The target was an M67 family metallopeptidase from Armatimonadota.

Target sequence, possibly one domain of the protein: MPLHLDEQLADAIRAHAARDYPHECCGFLVGKSGGDAVTVARVVPAANTREDSPRNRFEINPGELVKVDKAARAEGLGVVGFYHSHPDAPARPSEYDREHAWPGYCYVIVSVIATQPREIRNWLLRDDRTQFDEDAIL

Starting minibinder: MAFLEVDPKHLRALYRAGVSAIDFGLDDDEVVDYLYLLHPKSDGVEYYDDPEYEREVYEFAREMVREIRRARRR

In silico complex, binder last:
Amino acid sequence: MPLHLDEQLADAIRAHAARDYPHECCGFLVGKSGGDAVTVARVVPAANTREDSPRNRFEINPGELVKVDKAARAEGLGVVGFYHSHPDAPARPSEYDREHAWPGYCYVIVSVIATQPREIRNWLLRDDRTQFDEDAIL
Amino acid sequence: MAFLEVDPKHLRALYRAGVSAIDFGLDDDEVVDYLYLLHPKSDGVEYYDDPEYEREVYEFAREMVREIRRARRR
Repeated sequence: MPLHLDEQLADAIRAHAARDYPHECCGFLVGKSGGDAVTVARVVPAANTREDSPRNRFEINPGELVKVDKAARAEGLGVVGFYHSHPDAPARPSEYDREHAWPGYCYVIVSVIATQPREIRNWLLRDDRTQFDEDAIL
Repeated sequence: MAFLEVDPKHLRALYRAGVSAIDFGLDDDEVVDYLYLLHPKSDGVEYYDDPEYEREVYEFAREMVREIRRARRR
């Protein structure tokens, strides 16, 4: 399912990823699903990133998700996905990402190589949880 | 029921998500909301269109929370 992500929002994700390098950054994508596409209206950085995370792994904070989604619902929107960065690694899901992801959400990954944001890619987990498929960012 | 037809891997993932939410300190109602958000939905729909099915998903989530709490009292 293609993801409509305005250049301005993609730049915000890149800036967050560069700012947090060499640590992983993460956050929420707030928007709407419309049958054949997902449109992002806002990105919401996650505030509860582990400061000493030796794993460098994305993990959804349950309380933040519920809170962000409630706020989005008040505006007629919802959480449609998540983003995180891969410092010095490709913008492709890891096995850890697959084990901790959920079908029905977009997963945007931004690669940051030597402080520089590189590729930004969109992934969706299959319903059987076996692998991600890449979808376009428009 | 509809939740009984969910892939066993997905059921295990939901249970682990509920345990994680409780460990983060969420109360039962918050965990129910979290599990509702993670429950599989039809293509292109963020929330269920059918109020009766939506109610079933919430009841599924509540039962899962009870099961987790029950298991932890040991």

All structures and binding outcomes described here were computed, and none was measured in the laboratory.

## Variant 1: L14M and L26W

With L14M and L26W together, predicted binding was far weaker. Binder Leu14, in helix 1, had rested against target Trp102, and the loop residue Leu26 against target Pro62 and Gly63. The variant could not be placed reliably on the target. A bulky indole may have crowded that helical surface, but neither edit was tested alone. The starting design remained the incumbent, the best design so far.

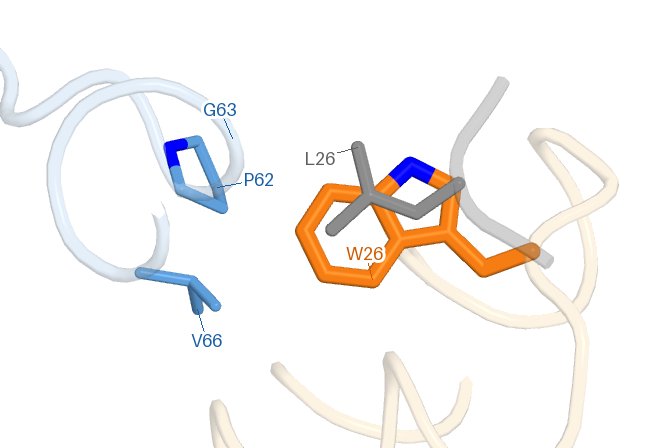
L26W near target Pro62, Gly63 and Val66, with the old side chain in gray, the new one in orange and target residues in blue. The close-ups each come from a single predicted structure, whose polar contacts are dashed; the text counts only contacts that most of the models share.

## Variant 2: H10Q and Y47H

The pair H10Q and Y47H lowered predicted affinity and was dropped. In binder helix 1, His10 had touched target Pro103 and Arg129. Glutamine kept Pro103, lost Arg129 and formed a hydrogen bond to the backbone of target Asp127. The binder's loop residue Tyr47 had hydrogen-bonded to target Asp69 and Arg73, whereas the shorter histidine made no lasting contact. Either loss could have outweighed the new bond.

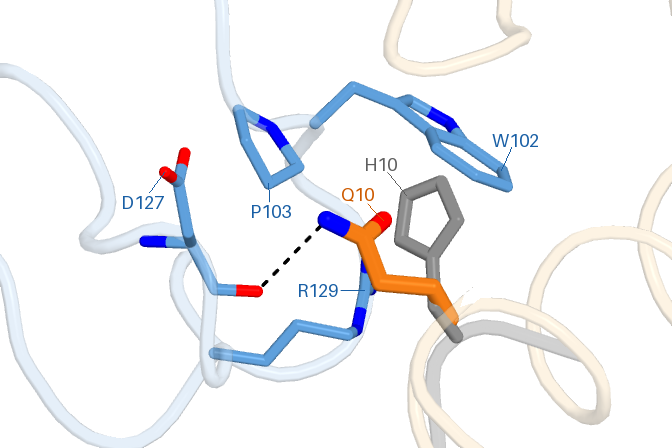
H10Q beside target Trp102, Pro103, Asp127 and Arg129.

## Variant 3: H10I

H10I alone was predicted to diminish binding. Isoleucine stayed against target Arg129 but gave up the histidine's contact with target Pro103. A branched aliphatic group may have fitted these loops less well than a small, polar ring. The incumbent kept His10.

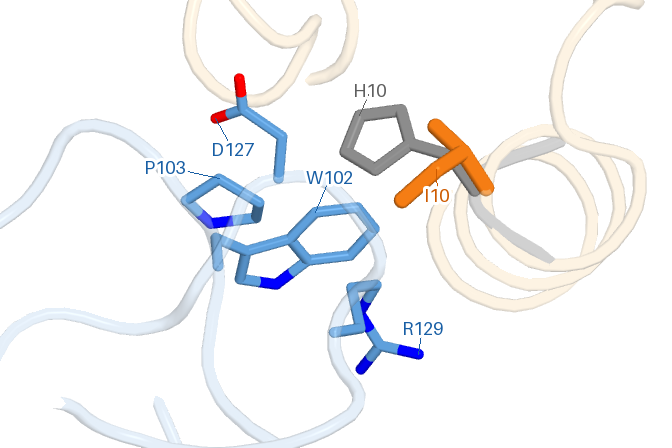
H10I with target Trp102, Pro103, Asp127 and Arg129.

## Variant 4: Y34W

Y34W was predicted to destabilize the complex severely. From helix 2, binder Tyr34 had covered target Pro62, Leu65 and Val66, a nonpolar patch well suited to an aromatic face. With tryptophan there, no dependable binding arrangement emerged. The site appeared to require a particular shape, which aromatic character alone did not supply, and tyrosine stayed.

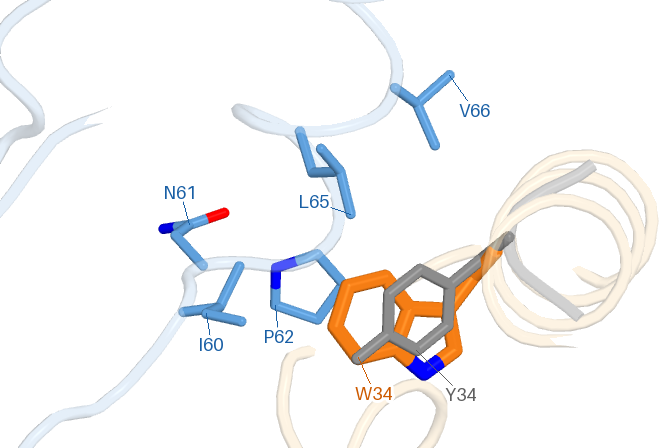
Y34W near target Ile60, Asn61, Pro62, Leu65 and Val66.

## Variant 5: L14W and A21V

Combining L14W with A21V was computed to be highly unfavorable. Both edits enlarged side chains in binder helix 1, where Leu14 had met target Trp102 and Ala21 had met target Pro62. The variant's position on the target became uncertain. Crowding at either site was plausible, but the effects could not be separated, and both edits were discarded.

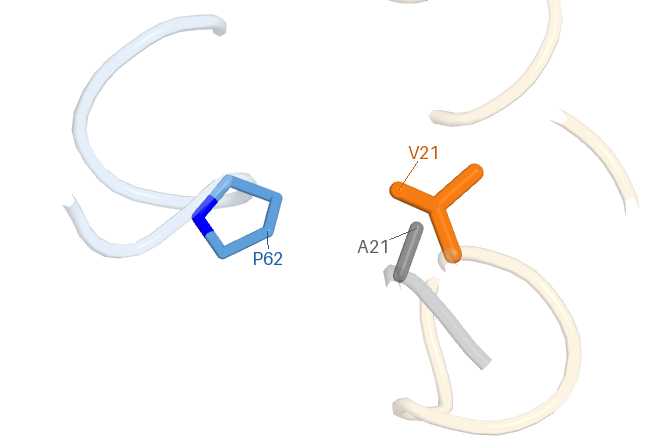
A21V beside target Pro62.

## Variant 6: L37H

Predicted affinity fell sharply with L37H. Binder Leu37, in helix 2, had lain against target Asp69 and made a backbone hydrogen bond with target Tyr105. The histidine variant found no well-defined placement. Despite the nearby acid, this position probably needed an aliphatic side chain more than a polar ring. The edit was not kept.

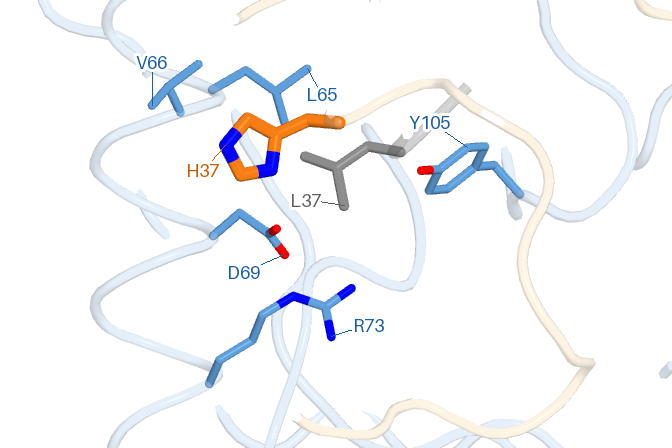
L37H among target Leu65, Val66, Asp69, Arg73 and Tyr105.

## Variant 7: H10W

H10W gave weaker predicted binding. Tryptophan preserved the histidine's contacts with target Pro103 and Arg129, reached target Trp102 and hydrogen-bonded to the backbone of target Asp127. These added contacts did not explain the decline. Every design that replaced binder His10 had fared worse, which suggested that its size and shape mattered, and it was retained.

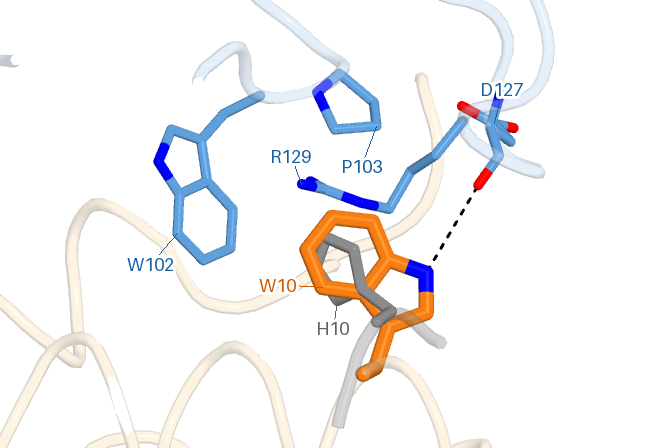
H10W alongside target Trp102, Pro103, Asp127 and Arg129.

## Variant 8: F24I and E30Q

F24I with E30Q left predicted affinity essentially unchanged. In binder helix 1, Phe24 had touched target Asn61 and Pro62, while isoleucine reached only the proline. Position 30 in helix 2 merely grazed target Val66, whether it held glutamate or glutamine. Binder Tyr34 also lost its contact with Val66. The incumbent stood.

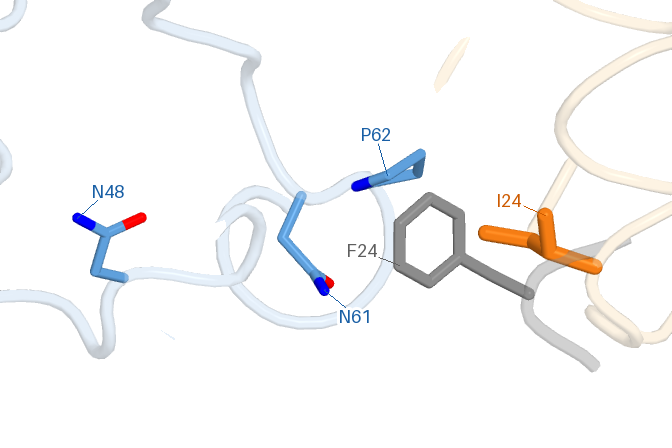
F24I near target Asn48, Asn61 and Pro62.

## Variant 9: F24I

On its own, F24I also made no appreciable difference to predicted binding. Isoleucine again held target Pro62 without Asn61, and binder Tyr34 again lost target Val66, while binder Glu54 gained a salt bridge to target Arg73. Nonpolar contact with the proline seemed sufficient at position 24, and comparison with variant 8 implied that E30Q mattered little. Phe24 stayed.

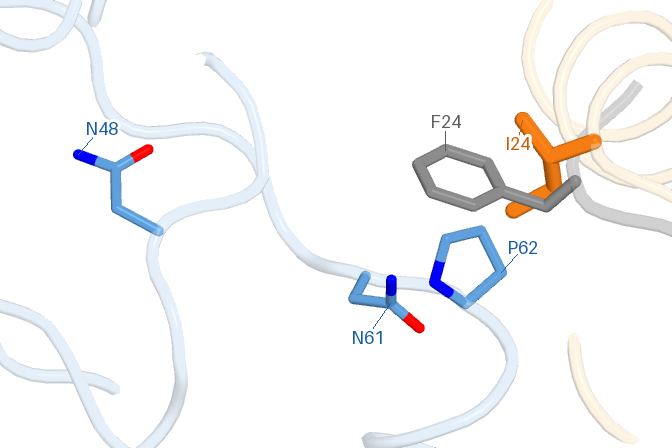
F24I as a single edit, with target Asn48, Asn61 and Pro62.

## Variant 10: E30Q and Y34R

Together, E30Q and Y34R were predicted to diminish binding greatly, and neither was adopted. Binder Glu30 had only brushed target Val66, whereas Tyr34 had covered target Pro62, Leu65 and Val66. No trustworthy model of the new complex was obtained. Because E30Q had been tolerated earlier, the arginine was the likelier cause. Flexible and charged, it would presumably have matched this nonpolar patch poorly, and like tryptophan it lacked the shape of tyrosine.

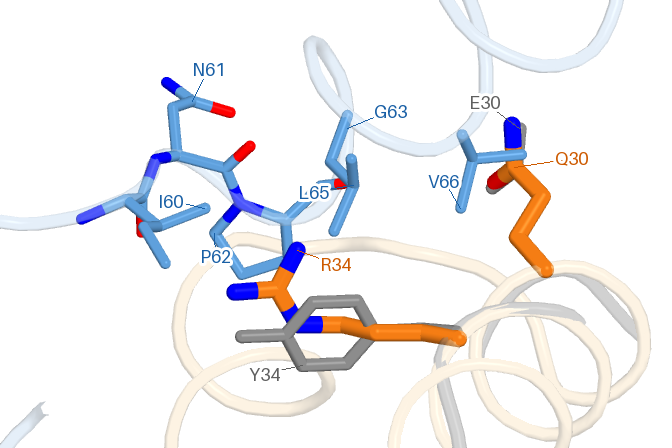
Y34R and E30Q, laid onto the earlier design's pose, with target Ile60, Asn61, Pro62, Gly63, Leu65 and Val66.

## Variant 11: H39K

H39K was predicted to boost binding, and the variant became the incumbent. Neither histidine nor lysine at this site in binder helix 2 touched the target consistently. Nearby, however, binder Lys41 settled against target Gly104 and Tyr105 and hydrogen-bonded to the Gly104 backbone. Binder Ala17 lost target Trp102, and binder Leu37 lost its backbone bond with Tyr105. The benefit was probably indirect, perhaps through a shift in how the end of helix 2 met the target loop.

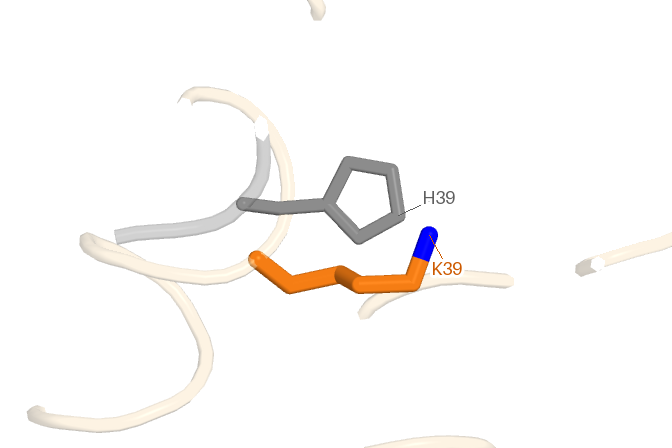
H39K, with no target residue close enough to be drawn.

## Variant 12: V45P

Added to the new incumbent, V45P was computed to be unfavorable. This binder loop position had no persistent target contact before or after the edit. Elsewhere, binder His10 regained target Pro103, Ala17 regained target Trp102, and Leu37 recovered its backbone bond with target Tyr105. Those gains did not account for the outcome, though proline may have restricted the loop's backbone. Val45 was kept.

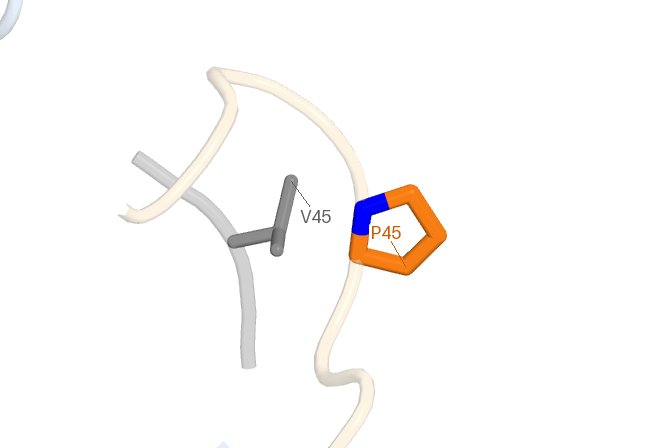
V45P, with the old binder laid onto the new pose and no target residue near enough to be drawn.

## Variant 13: D49Y

Predicted affinity was lower with D49Y, so the edit was set aside. Neither side chain at this binder loop position engaged the target steadily. Binder His10 gained contacts with target Trp102 and Pro103, and Ala17 with Trp102. However, the incumbent's hydrogen bonds from His10 to the target Asp127 backbone and from Lys41 to the target Gly104 backbone disappeared. The added packing may have been a poor exchange for those bonds.

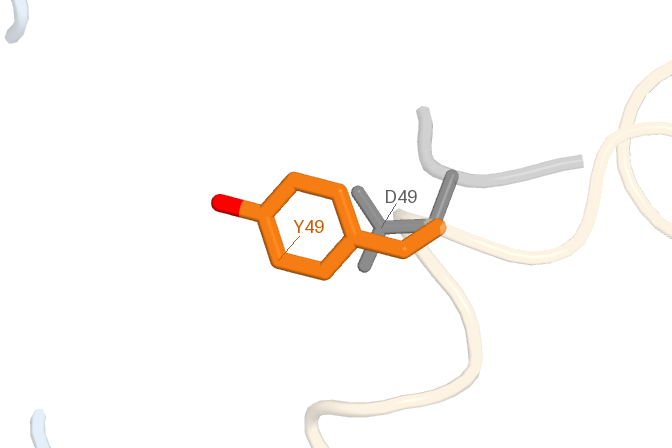
D49Y, with no target residue within drawing range.

## Variant 14: D33S and Y48K

Predicted binding held about level with D33S and Y48K. In binder helix 2, serine kept the contact of Asp33 with target Val66 but lost its salt bridge to target Lys70. In the incumbent, the loop residue Tyr48 had leaned on target Arg73 and hydrogen-bonded to it, and lysine did neither. These polar interactions appeared dispensable, perhaps because water could replace them. Neither edit was carried forward.

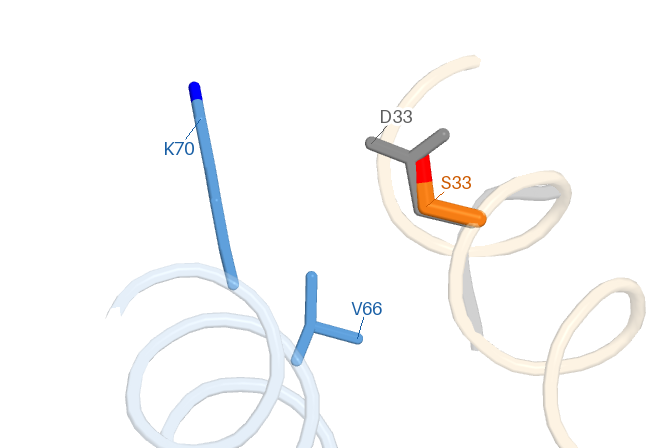
D33S beside target Val66 and Lys70.

## Variant 15: E52A

E52A was effectively neutral for predicted affinity. Position 52, in binder helix 3, made no sustained target contact as either glutamate or alanine, so removing the charge presumably cost the interface little. The incumbent was unchanged.

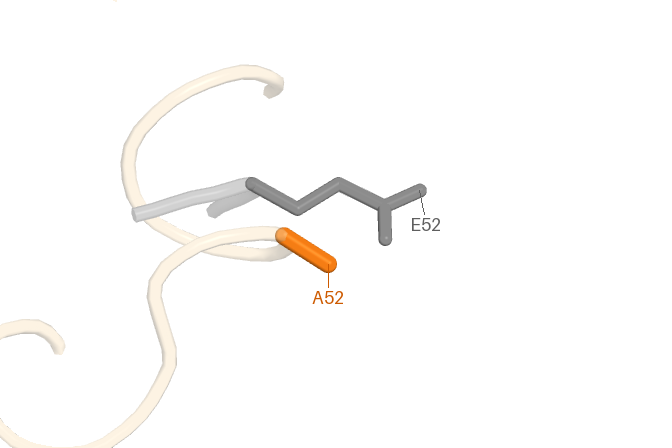
E52A, with no target residue close enough to appear.

## Variant 16: L37I and L38F

The edits L37I and L38F were predicted to stabilize the complex, and both were kept. In the incumbent's helix 2, Leu37 had touched target Leu65, Val66 and Asp69, and isoleucine preserved that set, consistent with a preference for aliphatic side chains. Binder Leu38 had reached only target Trp102, whereas phenylalanine also met target Leu65 and Tyr105. Its broader ring may have filled the space between these hydrophobic residues better, although neither edit was tested separately.

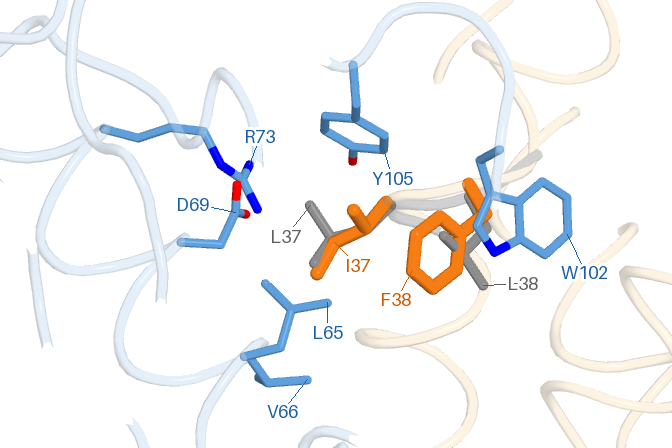
L37I and L38F among target Leu65, Val66, Asp69, Arg73, Trp102 and Tyr105.

## The resulting design and the target's preferences

The best design overall carried H39K, L37I and L38F. Its interface was modelled with confidence, and its predicted binding was far stronger than that of the starting design.

Final minibinder: MAFLEVDPKHLRALYRAGVSAIDFGLDDDEVVDYLYIFKPKSDGVEYYDDPEYEREVYEFAREMVREIRRARRR

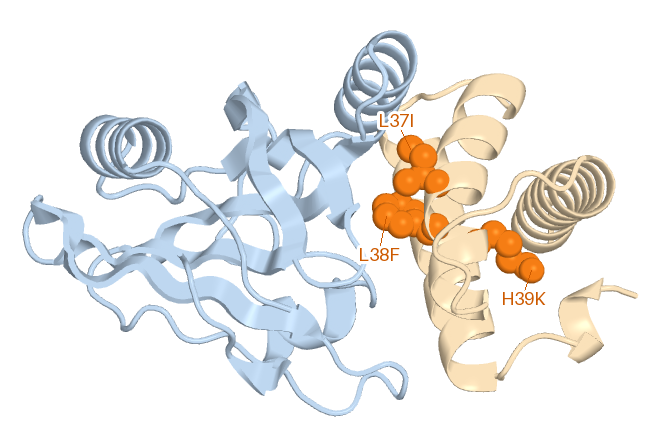
The whole final complex, with the target in pale blue, the binder in pale orange and the side chains that differ from the start as orange spheres.

The predictions favored closely fitted, largely nonpolar coverage of target Pro62, Leu65, Val66 and Trp102. Binder helix 2 did best with tyrosine at 34 and with aliphatic Ile37 paired with aromatic Phe38. Binder Ala13 and Leu14 met Trp102, while Ala21, Phe24 and Leu26 gathered around Pro62, with isoleucine also tolerated at 24.

Around this core, the models favored histidine at binder position 10, bonded to the target Asp127 backbone, and lysine at 39, which accompanied a bond from Lys41 to the target Gly104 backbone. The charges at binder positions 30, 33 and 52 seemed to matter little.

The predictions argued against tryptophan or arginine at binder position 34, histidine at 37, replacement of His10, and proline at 45 or tyrosine at 49 in the loop. Paired edits also counselled caution about added bulk at 14, 21 and 26. Additional contacts alone did not ensure stronger predicted binding.